Researcher: The target is a YjbQ family protein from Lachnoclostridium: MFVQKTVIYQEGNGFDITGEIVRAVKESGIKEGLCCVTALSEHTGIVCVPEKRQEILADIWEDLERILPPRTNYKDSSDPARCAGRSKAALTESSKDFIIHEGEVRTWGNVYLLHFSQEEEGRYAITCCG

The starting nanobody, numbered sequentially rather than by an antibody scheme, is: QVQLQESGGGLVQAGDSLRLSCTTSGSTFSIYYLGWFRQAPGEEREFGASIYSNGRTYYADSVKGRFTISRDNAKNTVYLQMNSLKAEDTAVYYCAALVRRRGPFGRYTFYWGQGTQVTVSS

This is the structural model for those sequences.
């Protein structure tokens, strides 16, 4: 089964996709396998945080912003904001695999899609294989 | 909110010099750098020069040695001195400020001027 969803971010906030993952696994009918979440945009990252721990996500965001500002000495000198966003996506995950066991997916917390470009829409895919 | 106003653009001959000015106003705390970007017709906007709050400067390779960025903090003004101008320097030049917004999910944000046209004829 292949499911592709398009997500649009206005402020680069995190987008909780845990519910979409669980739903896709249930609808797949797969009992044993993998659920793969893939960022389809170069300025999109995937992070997992413990359930109900939004402050951890805020800390991750702050750390990325502090270490990867849109500085003007990137080798690609065309657009500092895009360069910083690309690097943030590269330092987070572009895909994440979750085990399907007995028809259930285990995400060990909340799965967030972070979008590091306010001028471009973010896209991701959920793919279940068994 | 940061407002930026450019001035000094115009029509010049190849080989000439021109100085652009950009005055900043508004809430200017947390400005990380000020800079000049340019956009030629049909092209994407590209970086030209920047000056950081600590005085460090950076230049795109296409302008290194010909352009100099400087600022006057008392006048809240940043300057771009453009020497040895070439036809390929023809563009709209935008002043920009990069500002760190405070808050739990603060983001670096660009503020842009309206642009000033520079045209270099051969």
């Amino acid at each position: 089964m292949f499911v592709q969803k398009t997500v649009i971010y206005q402020e680069g906030n995190g987008f909780d996709i845990t519910g979409e993952i669980v739903r896709a696994v249930k609808e797949s009918g797969i009992k044993e396998g993998l659920c793969c979440v893939t960022a389809l945009s170069e300025h999109t990252g995937i992070v997992c945080v413990p359930e109900k721990r939004q402050e951890i996500l805020a800390d991750i965001w702050e750390d990325l912003e502090r270490i990867l500002p849109p500085r003007t000495n990137y080798k690609d000198s065309s657009d500092p904001a895009r360069c910083a966003g690309r690097s943030k996506a590269a330092l987070t995950e572009s895909s994440k695999d979750f085990i399907i066991h007995e028809g259930e997916v285990r995400t060990w917390g909340n799965v967030y899609l972070l979008h590091f470009s306010q001028e471009e829409e973010g896209r991701y895919a959920i793919t279940c294989c068994g | 909110q940061v407002q930026l106003q450019e001035s000094g653009g115009g029509l010049v001959q190849a080989g000439d010099s021109l100085r652009l000015s950009c005055t900043t106003s508004g809430s200017t705390f947390s400005i990380y750098y000020l800079g000049w970007f340019r956009q030629a017709p049909g092209e994407e906007r590209e970086f030209g020069a920047s000056i950081y709050s600590n005085g460090r400067t950076y230049y795109a390779d296409s302008v290194k040695g010909r352009f100099t960025i400087s600022r006057d903090n008392a006048k809240n003004t940043v300057y771009l001195q453009m020497n040895s101008l070439k036809a390929e320097d023809t563009a709209v030049y935008y002043c920009a400020a990069l500002v760190r917004r405070r808050g739990p999910f603060g983001r670096y944000t660009f503020y842009w001027g309206q642009g000033t046209q520079v045209t270099v004829s051969s």

Modeller: All structures and effects of edits here are inferred from computed predictions, not measured.

Researcher: What happens with Y to G at position 33 in the binder's CDR1 and G to S at position 106 in CDR3?

Modeller: The variant ranks lower than the starting design, which remains the parent. Binder Y33 hydrogen-bonds to the target's P70 backbone and rests against T72, while binder G106 bonds through its backbone to target W61. The variant cannot be placed reliably, so losing the ring or crowding the loop are only possible explanations.

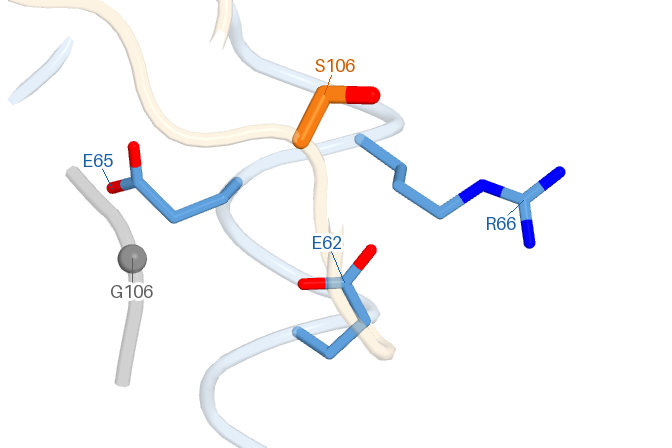
G to S at position 106, overlaid on the parent's pose, with the old residue gray, the new one orange and target E62, E65 and R66 blue. These views use one predicted model apiece and draw its polar contacts as dashes; the discussion ignores those that don't recur across predictions.

Researcher: And within CDR3, R to Y at position 100, F to M at position 105 and R to K at position 107?

Modeller: Together they are predicted to be beneficial, and this becomes the parent. Position 100 gives up its salt bridge to target E62. Binder M105 keeps the phenylalanine's contact with target W61 and reaches N13, while binder K107 trades contacts with target W61, H115 and Q118 for a salt bridge to E11. Flexible side chains may fit this patch better, though no edit can be credited alone.

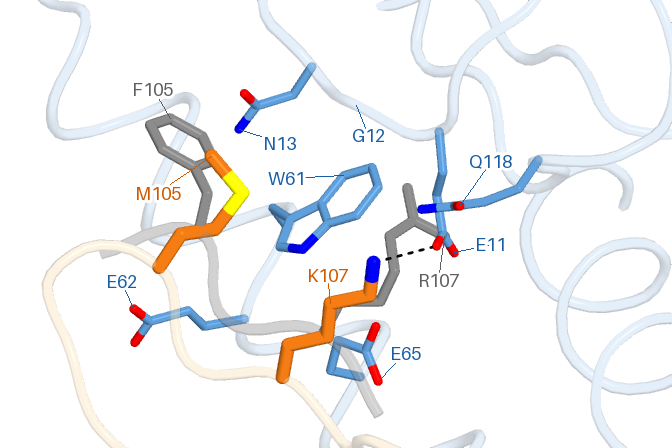
R to K at position 107 and F to M at position 105, near target E11, N13 and W61.

Researcher: What about Y to F at position 52 and Y to V at position 58 in CDR2, with R to P at position 102 in CDR3?

Modeller: That set is computed to be strongly unfavorable. Phenylalanine lacks the hydroxyl that binder Y52 offers target T72, valine shortens a side chain lying against target T72 and N73, and proline restricts the loop's backbone. Without a dependable pose, the cause stays open.

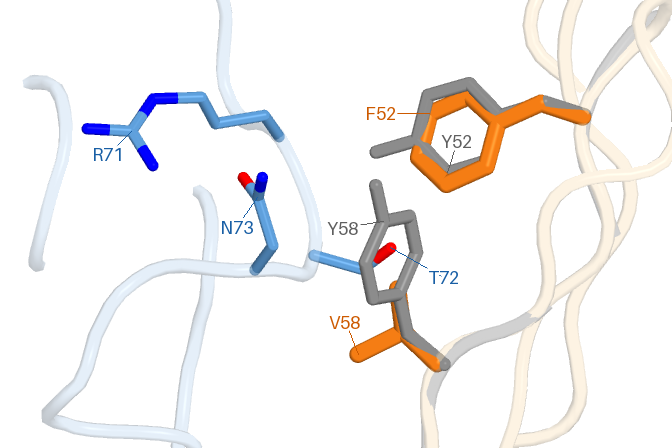
Y to F at position 52 and Y to V at position 58, overlaid on the parent's pose beside target R71, T72 and N73.

Researcher: Suppose Y to V at position 58 comes with F to K at position 110 in CDR3?

Modeller: This variant is predicted to bind more tightly, and both edits carry forward. Where binder F110 leaned on target P70, lysine forms salt bridges with target D79 and E119 and a backbone hydrogen bond to Q118. A positive charge plausibly suits these acidic neighbors. The pose also shifts: binder V58 meets target T72 and P80, and binder Y33 now hydrogen-bonds to target D79.

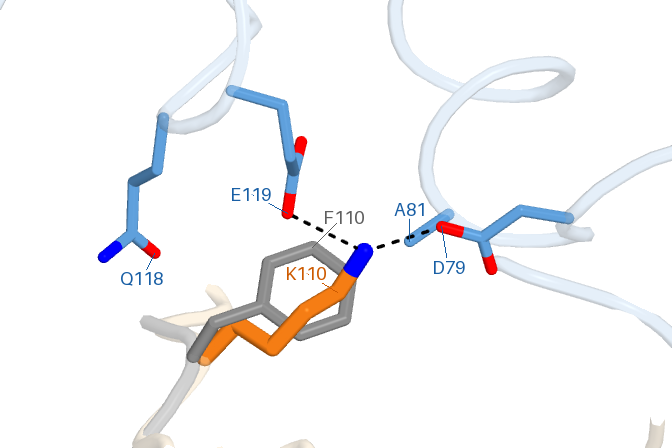
F to K at position 110, with the old binder overlaid on the new pose near target D79, Q118 and E119.

Researcher: How do Y to W at position 52 and Y to T at position 59 fare in CDR2?

Modeller: They rank far lower. Binder Y52 hydrogen-bonds to the backbone of target P70 and R71; tryptophan packs there instead and extends to P80. Position 59 loses a glancing contact with target S77. Binder Y33, F37 and F47 all lose interactions with target D79, so the bulkier ring may be unsettling its surroundings, although the threonine could contribute.

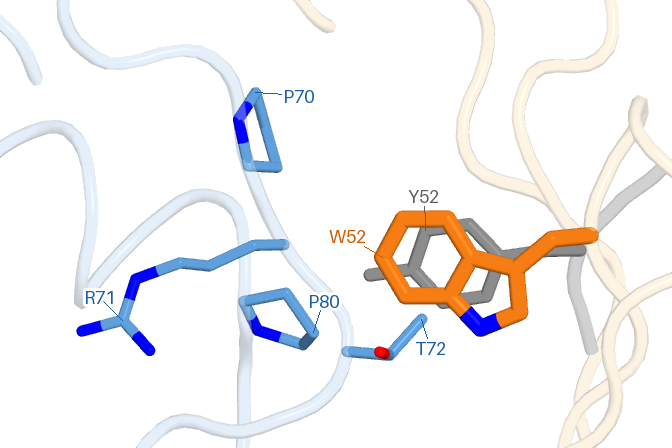
Y to W at position 52, beside target P70, R71, T72 and P80.

Researcher: And Y to I at position 52, with P to H at position 104 in CDR3?

Modeller: The pair is predicted to be severely deleterious, and no reliable pose emerges. Isoleucine replaces the flat ring against target T72 with a branched side chain. Binder P104 only grazes target A58 and E62, but its rigidity may help shape CDR3. Either loss could matter.

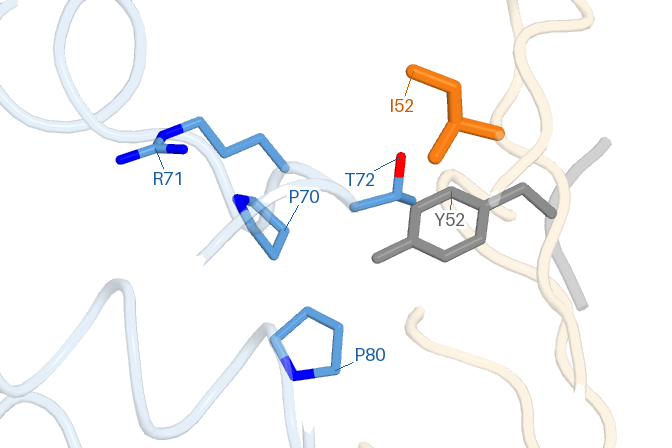
Y to I at position 52, with target P70, R71, T72 and P80.

Researcher: In CDR3, what comes of L to P at position 98, G to L at position 103 and Y to R at position 108?

Modeller: Binding is predicted to be much weaker. In the parent, binder L98 and Y108 both cover target P70, and Y108 also lies against target E65. Binder G103 just brushes target E62. The variant's placement is uncertain, but it may lose nonpolar packing while the new proline and the missing glycine distort the loop.

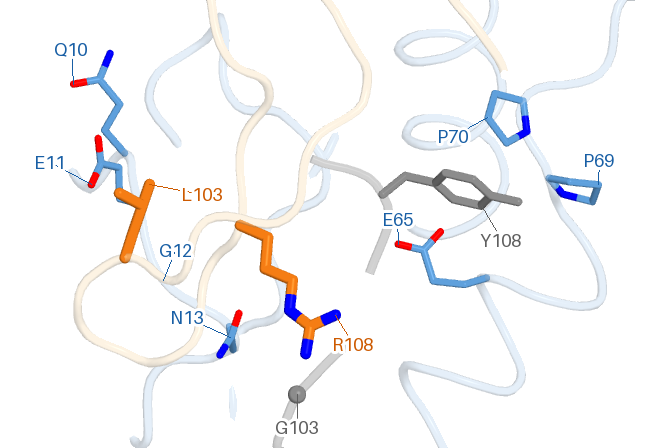
Y to R at position 108 and G to L at position 103, overlaid on the parent's pose near target E11, E65, P69 and P70.

Researcher: What about R to D at position 56 in CDR2 and G to S at position 103?

Modeller: Those are computed to be unfavorable. Aspartate still touches target T72 but loses the arginine's hydrogen bond, and the serine finds no lasting partner. Binder M105, K107 and K110 also lose interactions with target N13, G12 and Q118, respectively, suggesting a disturbance along CDR3.

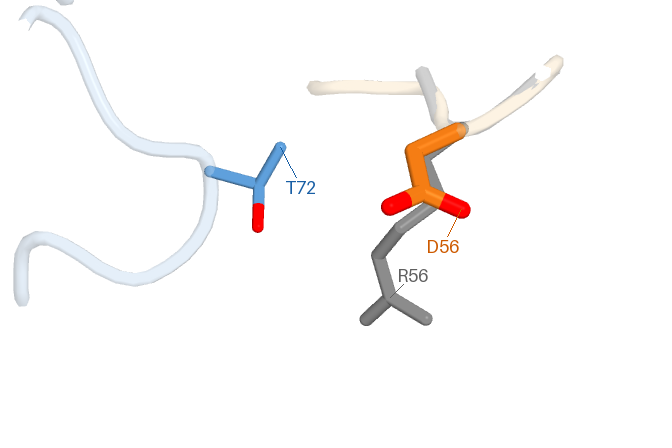
R to D at position 56, next to target T72.

Researcher: And Y to F at position 52 together with Y to F at position 59?

Modeller: This ranks higher and becomes the parent. Binder F52 exchanges hydrogen bonds for packing against target P70, R71, T72 and P80, while position 59 still skims target S77. Binder Y32 gains a hydrogen bond to the target's P70 backbone, and binder K107 gains one to target Y9. Tryptophan touched the same residues as F52, so ring size may matter. Phenylalanine also appeared here in a much poorer variant, before the pose shifted, so context or companion edits probably count.

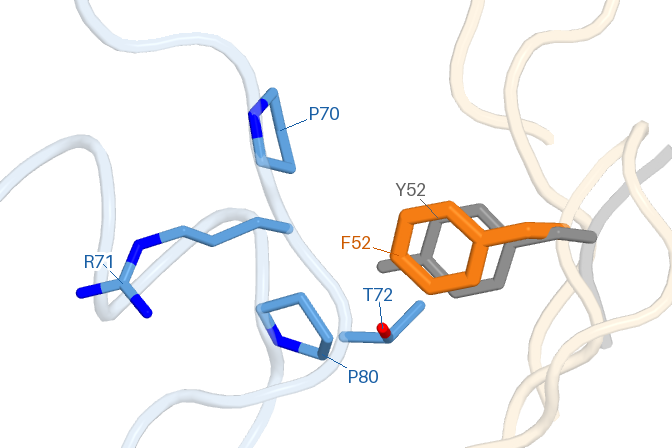
Y to F at position 52, among target P70, R71, T72 and P80.

Researcher: What follows from S to G at position 30 in CDR1 and R to Q at position 101 in CDR3?

Modeller: Weaker binding is predicted. Position 30 has no stable target contact either way, and glutamine loses the arginine's faint contact with target E11. Binder Y33 and L98 lose packing against target A81 and P70, respectively. Reduced charge attraction or a looser CDR1 could be responsible.

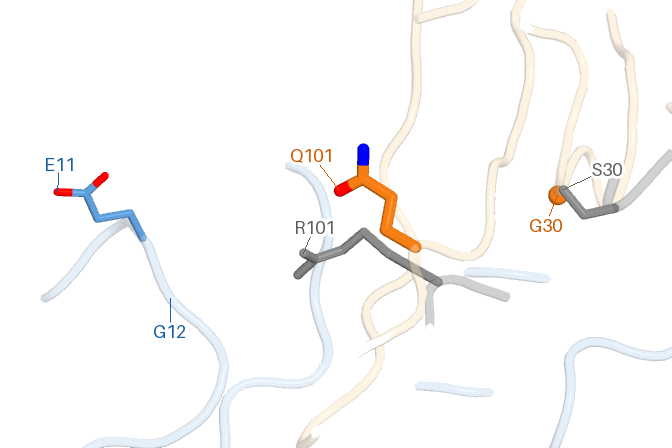
R to Q at position 101 and S to G at position 30, with target E11 and G12.

Researcher: Within CDR1, how about Y to F at position 32 and Y to T at position 33?

Modeller: The variant ranks far below the parent and has no trustworthy pose. The parent's Y32 hydrogen-bonds to the target's P70 backbone, and its Y33 to target D79. Phenylalanine has no hydroxyl, and threonine's is probably too close to the backbone to reach, so both bonds may be lost.

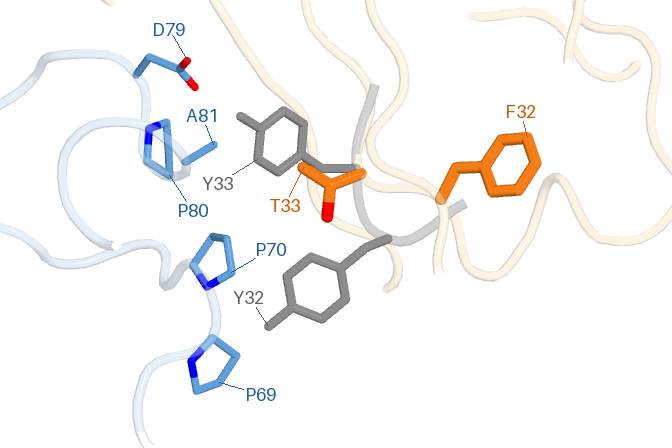
Y to T at position 33 and Y to F at position 32, overlaid on the parent's pose near target P70, D79 and A81.

Researcher: Suppose S to G at position 30 joins R to G at position 56 and R to P at position 102?

Modeller: That combination is predicted to be deleterious. Binder G56 loses the hydrogen bond and most of the packing with target T72, and binder K107 loses its bonds to target Y9 and G12. Positions 30 and 102 have no persistent partners, so any effect from them presumably comes through loop shape or charge.

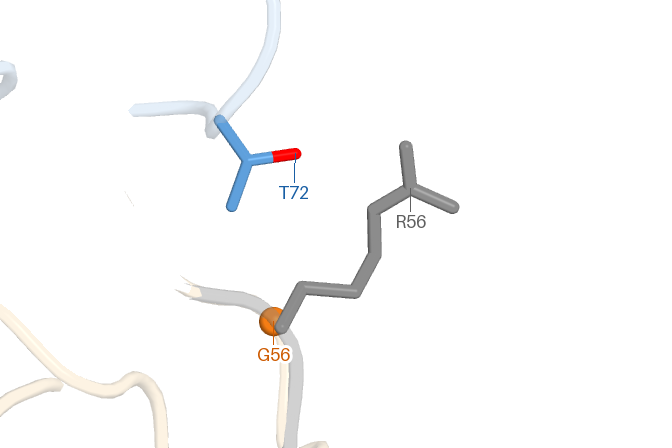
R to G at position 56, beside target T72.

Researcher: And R to G at position 56 with K to I at position 107?

Modeller: The pair is predicted to be neutral, so the parent stays. Contact with target T72 again fades at position 56. Isoleucine rests against target N13, replacing the lysine's hydrogen bonds to target Y9 and G12 and its packing with E11, W61 and E65. Despite their contacts, neither original side chain appears essential.

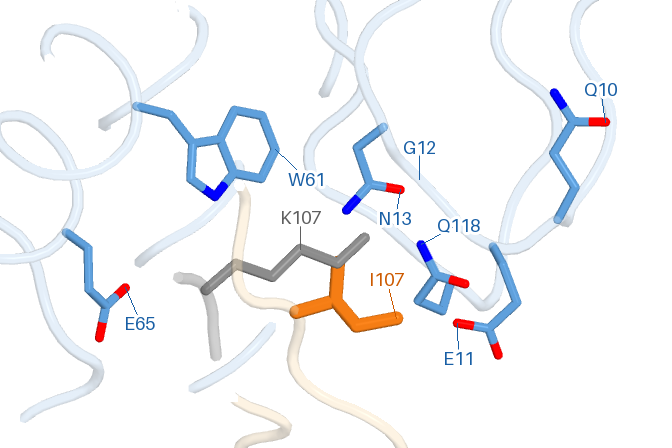
K to I at position 107, near target E11, N13, W61 and E65.

Researcher: What if K to I at position 107 is paired with S to G at position 30?

Modeller: Then the variant ranks lower than the parent. Isoleucine again trades the lysine's contacts for target N13, and binder Y33 loses its packing with target A81. Comparison with the neutral variant casts suspicion on the glycine at position 30, which might loosen CDR1, though the two also differ at position 56.

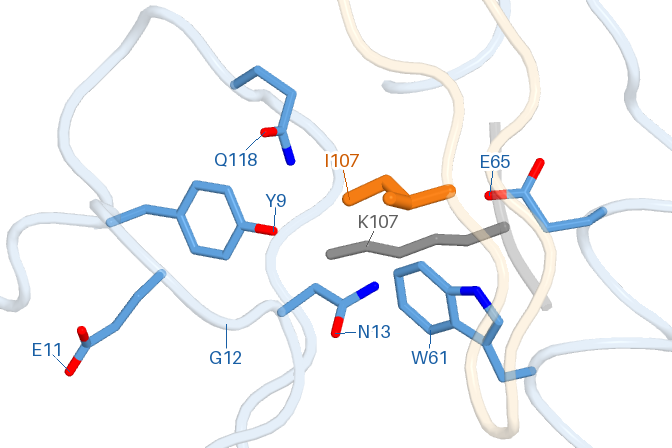
K to I at position 107, with target Y9, G12, N13 and W61.

Researcher: How do S to N at position 53 in CDR2 and R to P at position 102 compare with the parent?

Modeller: They are computed to be unfavorable. Neither position holds onto the target before or after, so direct contacts do not explain it. The backbone bond of binder G106 switches from target E62 to W61, but that also happens in the neutral variant.

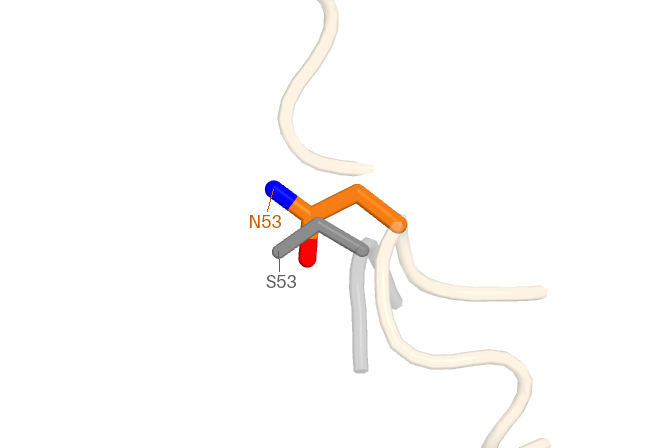
S to N at position 53, with no target residue near enough to be drawn.

Researcher: And Y to M at position 33 with Y to S at position 111 in CDR3?

Modeller: This variant is predicted to bind far more weakly. Methionine touches target P80 but cannot replace the tyrosine's hydrogen bond to D79, and binder K107 and Y108 lose interactions with target E65. That fits a preference for tyrosine at position 33, although binder Y111 may support the loop without itself engaging the target.

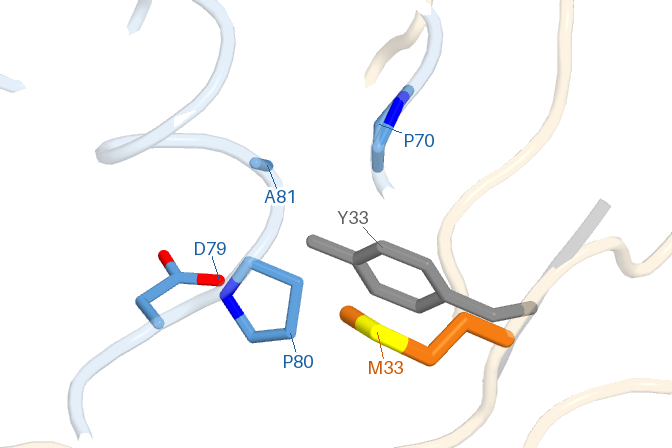
Y to M at position 33, near target P70, D79, P80 and A81.

Researcher: Which design ranks highest overall?

Modeller: The one combining binder F52, V58, F59, Y100, M105, K107 and K110. It ranks far above the start, and its predicted interface is moderately confident. Its sequence is: QVQLQESGGGLVQAGDSLRLSCTTSGSTFSIYYLGWFRQAPGEEREFGASIFSNGRTVFADSVKGRFTISRDNAKNTVYLQMNSLKAEDTAVYYCAALVYRRGPMGKYTKYWGQGTQVTVSS

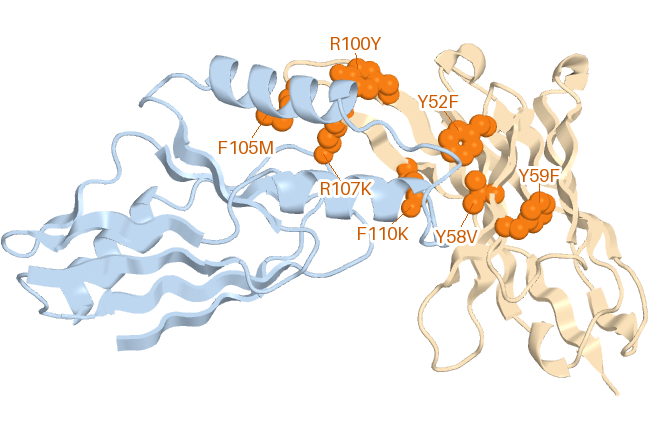
The whole final complex, with the target pale blue, the binder pale orange and side chains that differ from the start as orange spheres.

Researcher: So what does this target want from a binder?

Modeller: The predictions favor nonpolar packing around target P70, T72 and P80, supplied by binder F47, F52, V58, L98 and Y108. They favor tyrosines at binder positions 32 and 33 for hydrogen bonds to target P70 and D79, and lysine at 110 between target D79 and E119. Along the target helix carrying W61, E62 and E65, the best design uses a flexible methionine at 105 and backbone bonds from binder G106 and Y108. Positions 56 and 107 appear more tolerant.

The predictions argue against replacing binder Y33, placing tryptophan or isoleucine at 52, or introducing glycine at 30 or proline at 98 or 102. Every variant combines edits, so these preferences for individual positions remain inferences.